The target is BLOC-1-related complex subunit 7 from Clytia hemisphaerica.

Target sequence: MSARNQHYKNSEVKGRVNERIESVLLDSGKLAQAITKSSRSREILYQCTKSFAGTDNTMNNIDQNLKLIEGNLMKLETNTDRLNTTMEKVSSVTSQVQNINKRANVCSHQYTYHEPHRRIFYEQRAENI

Starting binder: NMSPIGLIIAIIRLARKIVNAFKKILKLLRLIIELLLFIADTGLDSPDDKKEYKKRKKEIKELAEDIVDDAEDIQESYEDIVNS

All structures and binding outcomes here are computed rather than measured.

Q: Do alanine in place of the binder's Arg16 and isoleucine in place of its Arg30 undermine what the parent, our best design so far, does well?

A: No, the variant is predicted to keep pace. Ala16 gives up salt bridges to target Asp63 and Glu70, while Ile30 keeps target Thr49 and adds Phe52. The changes may offset each other, or both may matter little. The parent stays.

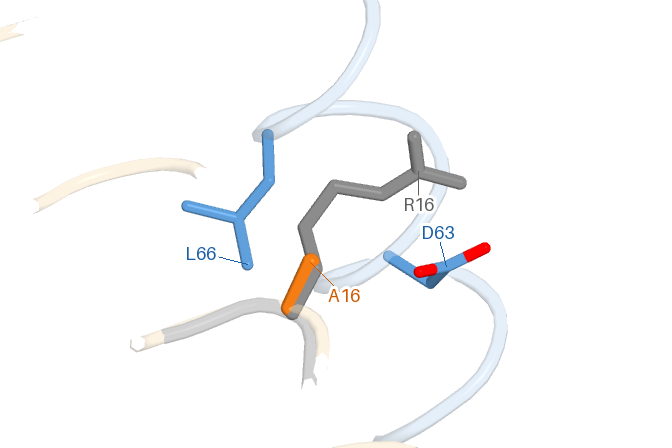
Alanine in place of Arg16 near target Asp63 and Leu66, with the old side chain gray, the new orange and target residues blue. Each close-up shows one of several predicted models, with close polar atoms joined by dashes; the text goes by what most predictions agree on, which may be fewer bonds.

Q: With leucine in place of Ile12, tyrosine in place of Phe22 and asparagine in place of Leu26, does the binder hold on as well?

A: No, it is predicted to hold on less well. Leu12 loses target Leu66, Tyr22 keeps target Met59, and polar Asn26 only grazes target Thr55, where leucine rested. Thinner nonpolar packing is a plausible cause.

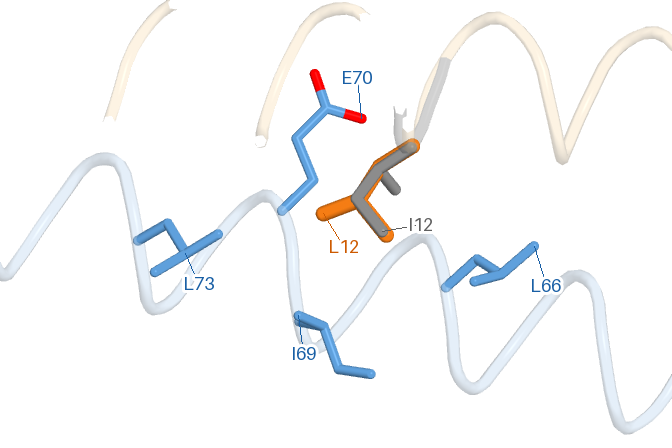
Leucine in place of Ile12, with target Leu66, Ile69 and Glu70.

Q: Can tyrosine in place of Ser3, tryptophan in place of Ile12 and arginine in place of Leu37 be regarded as beneficial?

A: No, they are predicted to be severely detrimental. The variant has no reliable pose, so its contacts are unknown. Tryptophan may crowd target Leu66, Ile69 and Glu70, and arginine may be repelled by target Arg42.

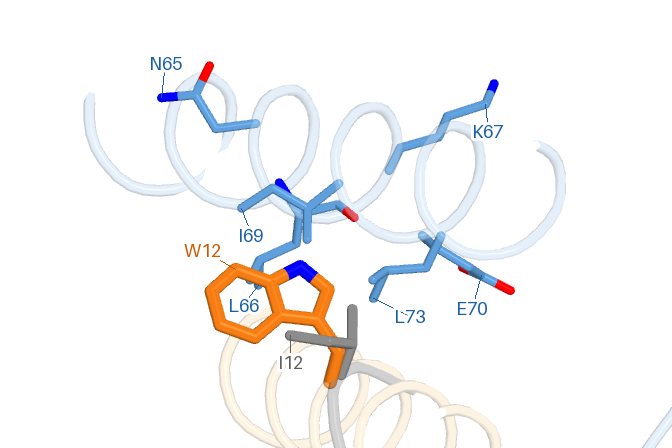
Tryptophan in place of Ile12, overlaid on the parent's pose near target Leu66, Ile69 and Glu70.

Q: What's the effect on binding of glutamine in place of Ile8 and isoleucine in place of Leu36?

A: Positive, the predictions say. Gln8 settles against target Leu73, which isoleucine only brushed. Ile36 meets target Ser28, Leu31 and Ala32, where leucine had no lasting contact. The binder's second helix also gains contacts with target Ile21 and Glu22, suggesting a closer overall fit. Both mutations enter the new parent.

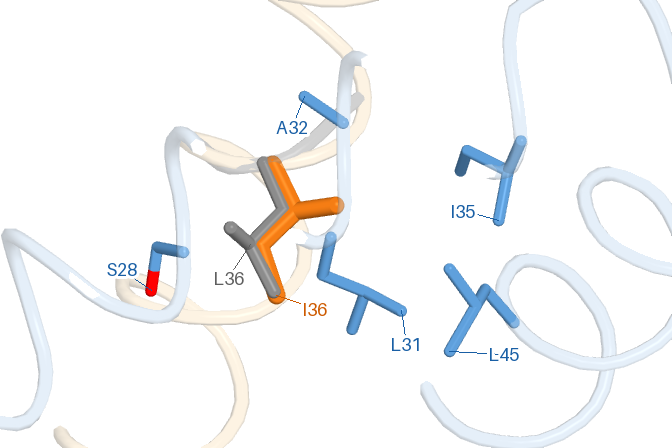
Isoleucine in place of Leu36, with target Ser28, Leu31 and Ala32.

Q: Forgive the basic question, but what do phenylalanine in place of Arg13, glutamate in place of Lys61 and aspartate in place of Glu76 do to affinity?

A: They reduce predicted affinity. Phe13 cannot keep the salt bridge to target Glu70, and the shorter Asp76 loses target Gln6. Glu61 sets a negative charge beside target Glu22, lysine's former partner, probably turning attraction into repulsion.

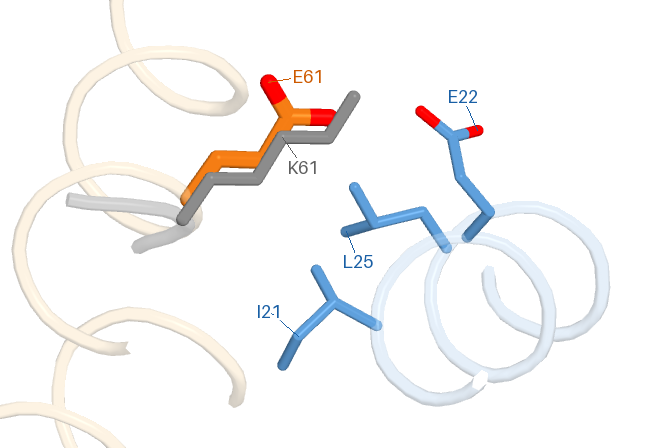
Glutamate in place of Lys61, facing target Glu22.

Q: With isoleucine in place of Arg30 and valine in place of Lys57, would binding suffer?

A: No, it is expected to hold steady, so the parent stays. Ile30 trades target Thr49 for Phe52. Val57 touches target Leu25 as lysine did, suggesting that this contact needs only hydrocarbon.

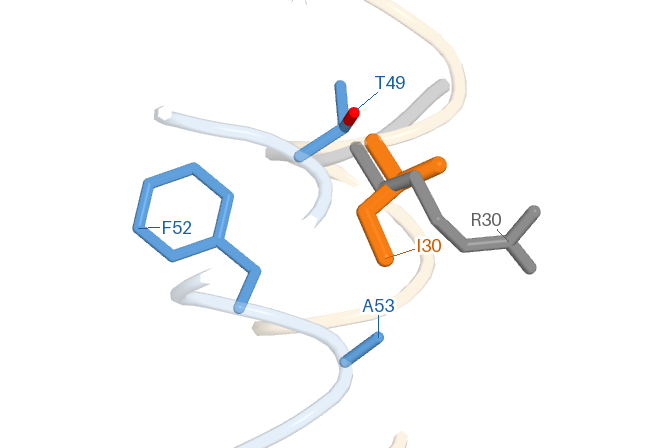
Isoleucine in place of Arg30, with target Thr49 and Phe52.

Q: Do methionine in place of Asp45 and glutamate in place of Asp80 undermine the parent's grip?

A: No, predicted binding keeps pace. Neither the binder's loop position 45 nor its second-helix position 80 touches the target consistently, before or after.

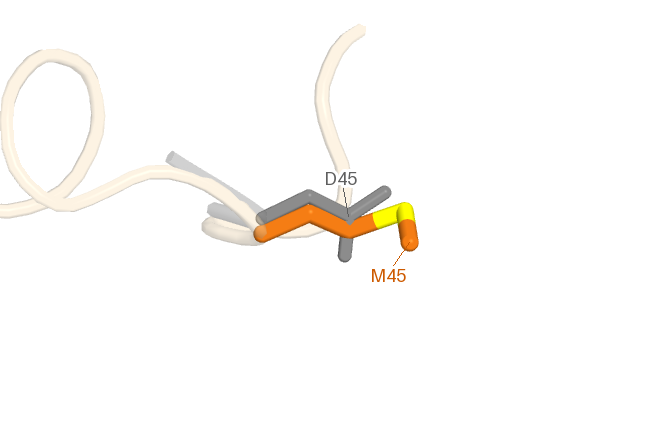
Methionine in place of Asp45, with no target residue nearby.

Q: Does a variant with phenylalanine in place of Leu29, arginine in place of Lys61 and alanine in place of Val68 still hold on as well?

A: Yes, just as well, as modelled. Phe29 keeps target Phe52, and Arg61 preserves the salt bridge to target Glu22 while reaching Leu25. Ala68 largely withdraws from target Val13, Lys14 and Val17, at no evident net cost.

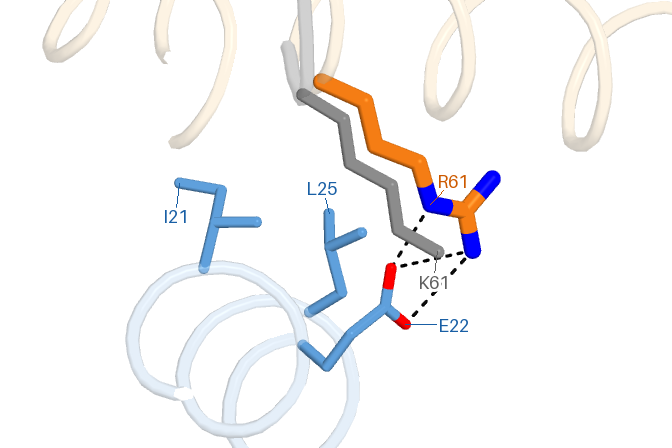
Arginine in place of Lys61, with target Glu22 and Leu25.

Q: Are alanine in place of Ile12, methionine in place of Leu26 and threonine in place of Ile32 beneficial for engaging the target?

A: No, they are computed to be detrimental. Met26 adds target Phe52, but little Ala12 loses target Leu66 and Ile69, and the more polar Thr32 loosens from target Val24. The lost hydrophobic contact probably outweighs the gain.

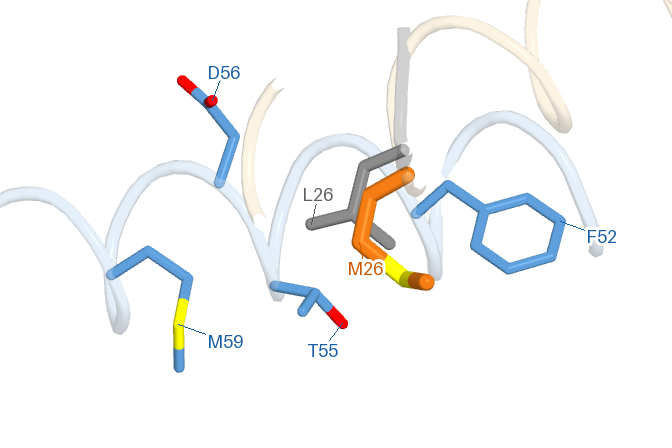
Methionine in place of Leu26, with target Phe52 and Thr55.

Q: How do glutamine in place of Asn20, isoleucine in place of Arg30 and phenylalanine in place of Leu37 affect binding?

A: Positive, by prediction. Phe37 keeps target Arg42 and Leu45, and its broad ring reaches Ile35 and Tyr46 too. Ile30 spans target Thr49 and Phe52, while Gln20, like asparagine, only skims target Asp63. Binder Lys23 gains a salt bridge to target Asp56. Earlier Ile30 variants were neutral, so Phe37 is a plausible contributor, though never tested alone. All three enter the new parent.

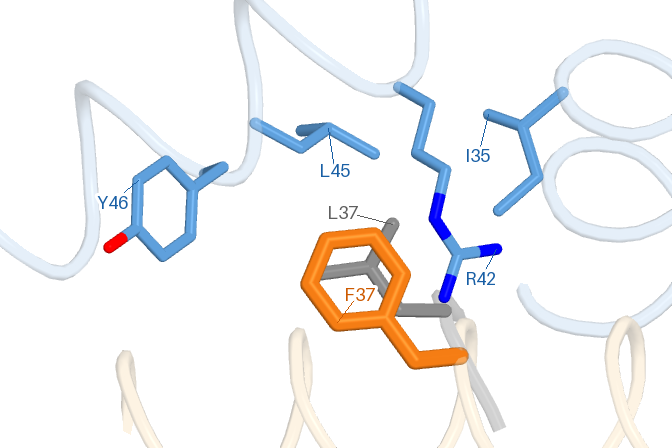
Phenylalanine in place of Leu37, among target Ile35, Arg42, Leu45 and Tyr46.

Q: A simple question: what do valine in place of Ile12 and serine in place of Asp66 do to affinity?

A: They leave predicted affinity alone. Val12 loses target Ile69 but keeps Leu66 and Glu70, apparently enough. The binder's position 66 makes no lasting contact either way.

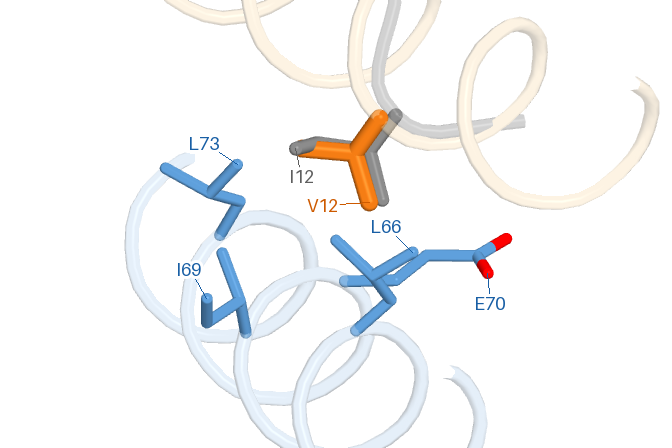
Valine in place of Ile12, with target Leu66, Ile69 and Glu70.

Q: With lysine in place of Ala64 and tyrosine in place of Val68, would binding suffer?

A: Yes, it is predicted to suffer. Position 64 loses target Ile21, position 68 loses target Val13, Lys14 and Val17, and some first-helix contacts vanish too. Since a variant with Ala68 was tolerated, added bulk may be pushing the helices off the target.

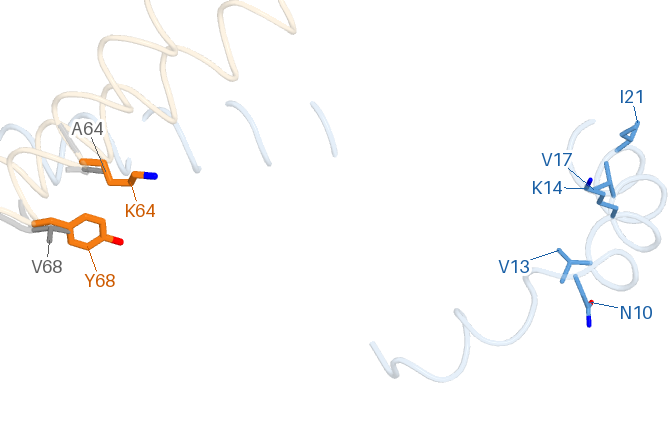
Tyrosine in place of Val68 and lysine in place of Ala64, near target Val13, Lys14, Val17 and Ile21.

Q: Do isoleucine in place of Gln8 and histidine in place of Leu26 undermine what the parent does well?

A: Yes, badly, according to the predictions. Ile8 still meets target Leu73. His26 keeps target Phe52, Thr55 and Asp56, even hydrogen-bonding to the Phe52 backbone. Binder Lys23 loses its bridge to target Asp56, but the contacts hardly explain so large a drop.

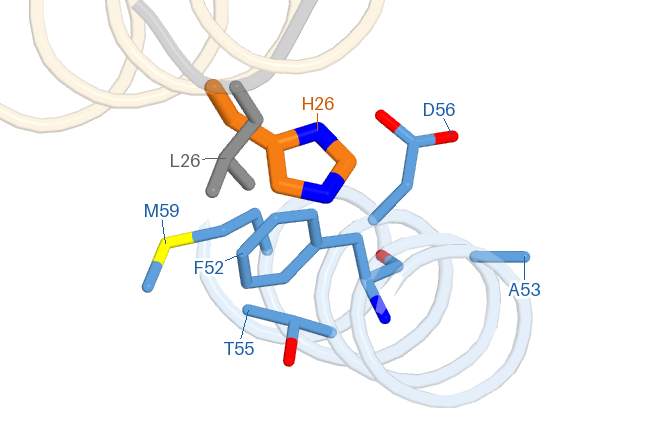
Histidine in place of Leu26, with target Phe52, Thr55 and Asp56.

Q: With alanine in place of Asp49, methionine in place of Arg56 and valine in place of Lys57, does the binder hold on as well?

A: Yes, it is modelled to hold just as well. Binder positions 49 and 56 stay clear of the target, and valine again takes over lysine's contact with target Leu25.

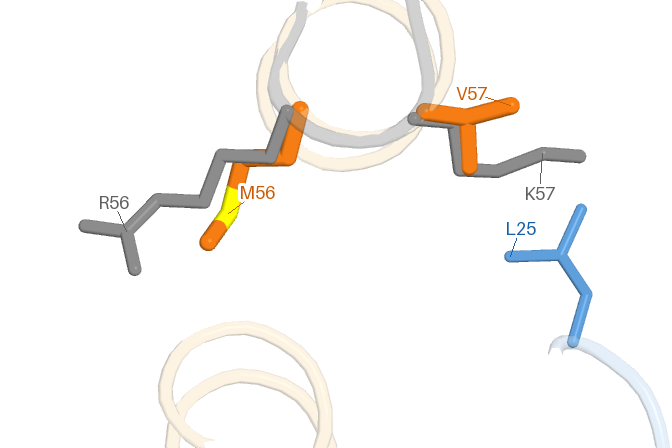
Valine in place of Lys57 and methionine in place of Arg56, near target Leu25.

Q: Can valine in place of Ile12 and threonine in place of Ser77 be regarded as beneficial?

A: No, they are predicted to be inconsequential. Val12 again keeps target Leu66 and Glu70 without Ile69, and binder position 77 remains outside the interface.

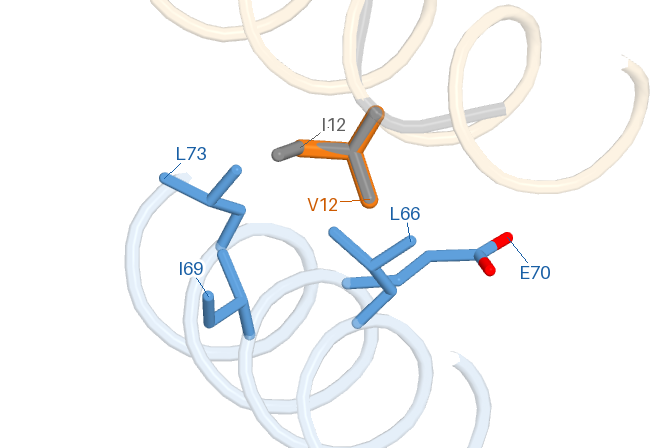
Valine in place of Ile12, beside target Leu66 and Glu70.

Q: What's the effect of proline in place of Gly43 and asparagine in place of Ser84?

A: Neutral, as computed. These binder positions, in a loop and at the chain's end, have no persistent target contact before or after.

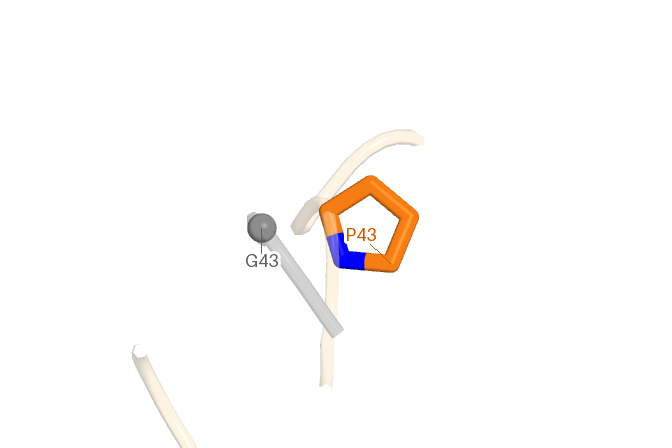
Proline in place of Gly43, with no target residue nearby.

Q: Excuse a basic question, but what do arginine in place of Ile30 and leucine in place of Ile36 do to affinity?

A: They reduce predicted affinity. Arg30 loses target Thr49 and only brushes Phe52, while Leu36 keeps target Ser28 and Leu31 but loses Ala32. Neighboring contacts with target Val24 and Asp56 also disappear. Isoleucine's branched shape may seat this helix better, though the two reversions cannot be separated.

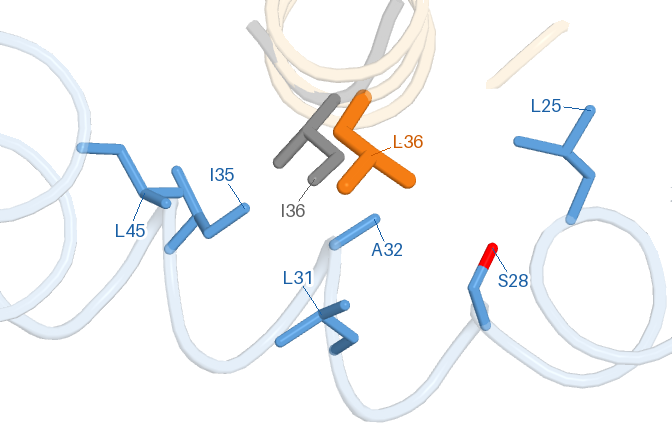
Leucine in place of Ile36, with target Ser28, Leu31 and Ala32.

The best design overall carries Gln8, Gln20, Ile30, Ile36 and Phe37, and is predicted to bind far better than the start, with a confidently modelled interface.

Final binder: NMSPIGLQIAIIRLARKIVQAFKKILKLLILIIELIFFIADTGLDSPDDKKEYKKRKKEIKELAEDIVDDAEDIQESYEDIVNS

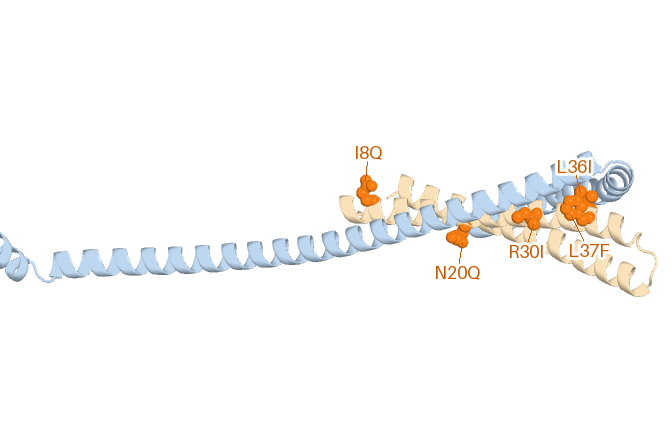
The final complex, with the target pale blue, the binder pale orange and the changed side chains as orange spheres.

What does this target want? Mutations were always tested in groups, so single-position lessons are inferences. The predictions favor a largely hydrophobic face on the binder's first helix: isoleucine or valine at 12 against target Leu66, leucine at 26 and isoleucine at 30 around target Phe52, isoleucine at 36 against target Leu31 and Ala32, and phenylalanine at 37 by target Leu45 and Tyr46. Gln8 beside target Leu73 accompanies that face.

On the second helix, they favor small side chains at 64 and 68, facing target Ile21 and Val17, and a positive charge at 61 for target Glu22. Binder Arg13 and Lys23 likewise pair with target Glu70 and Asp56. The predictions argue against very large or very small residues at 12, replacing Leu26, bulk at 64 and 68, and like charges facing each other, while changes away from the interface make little difference.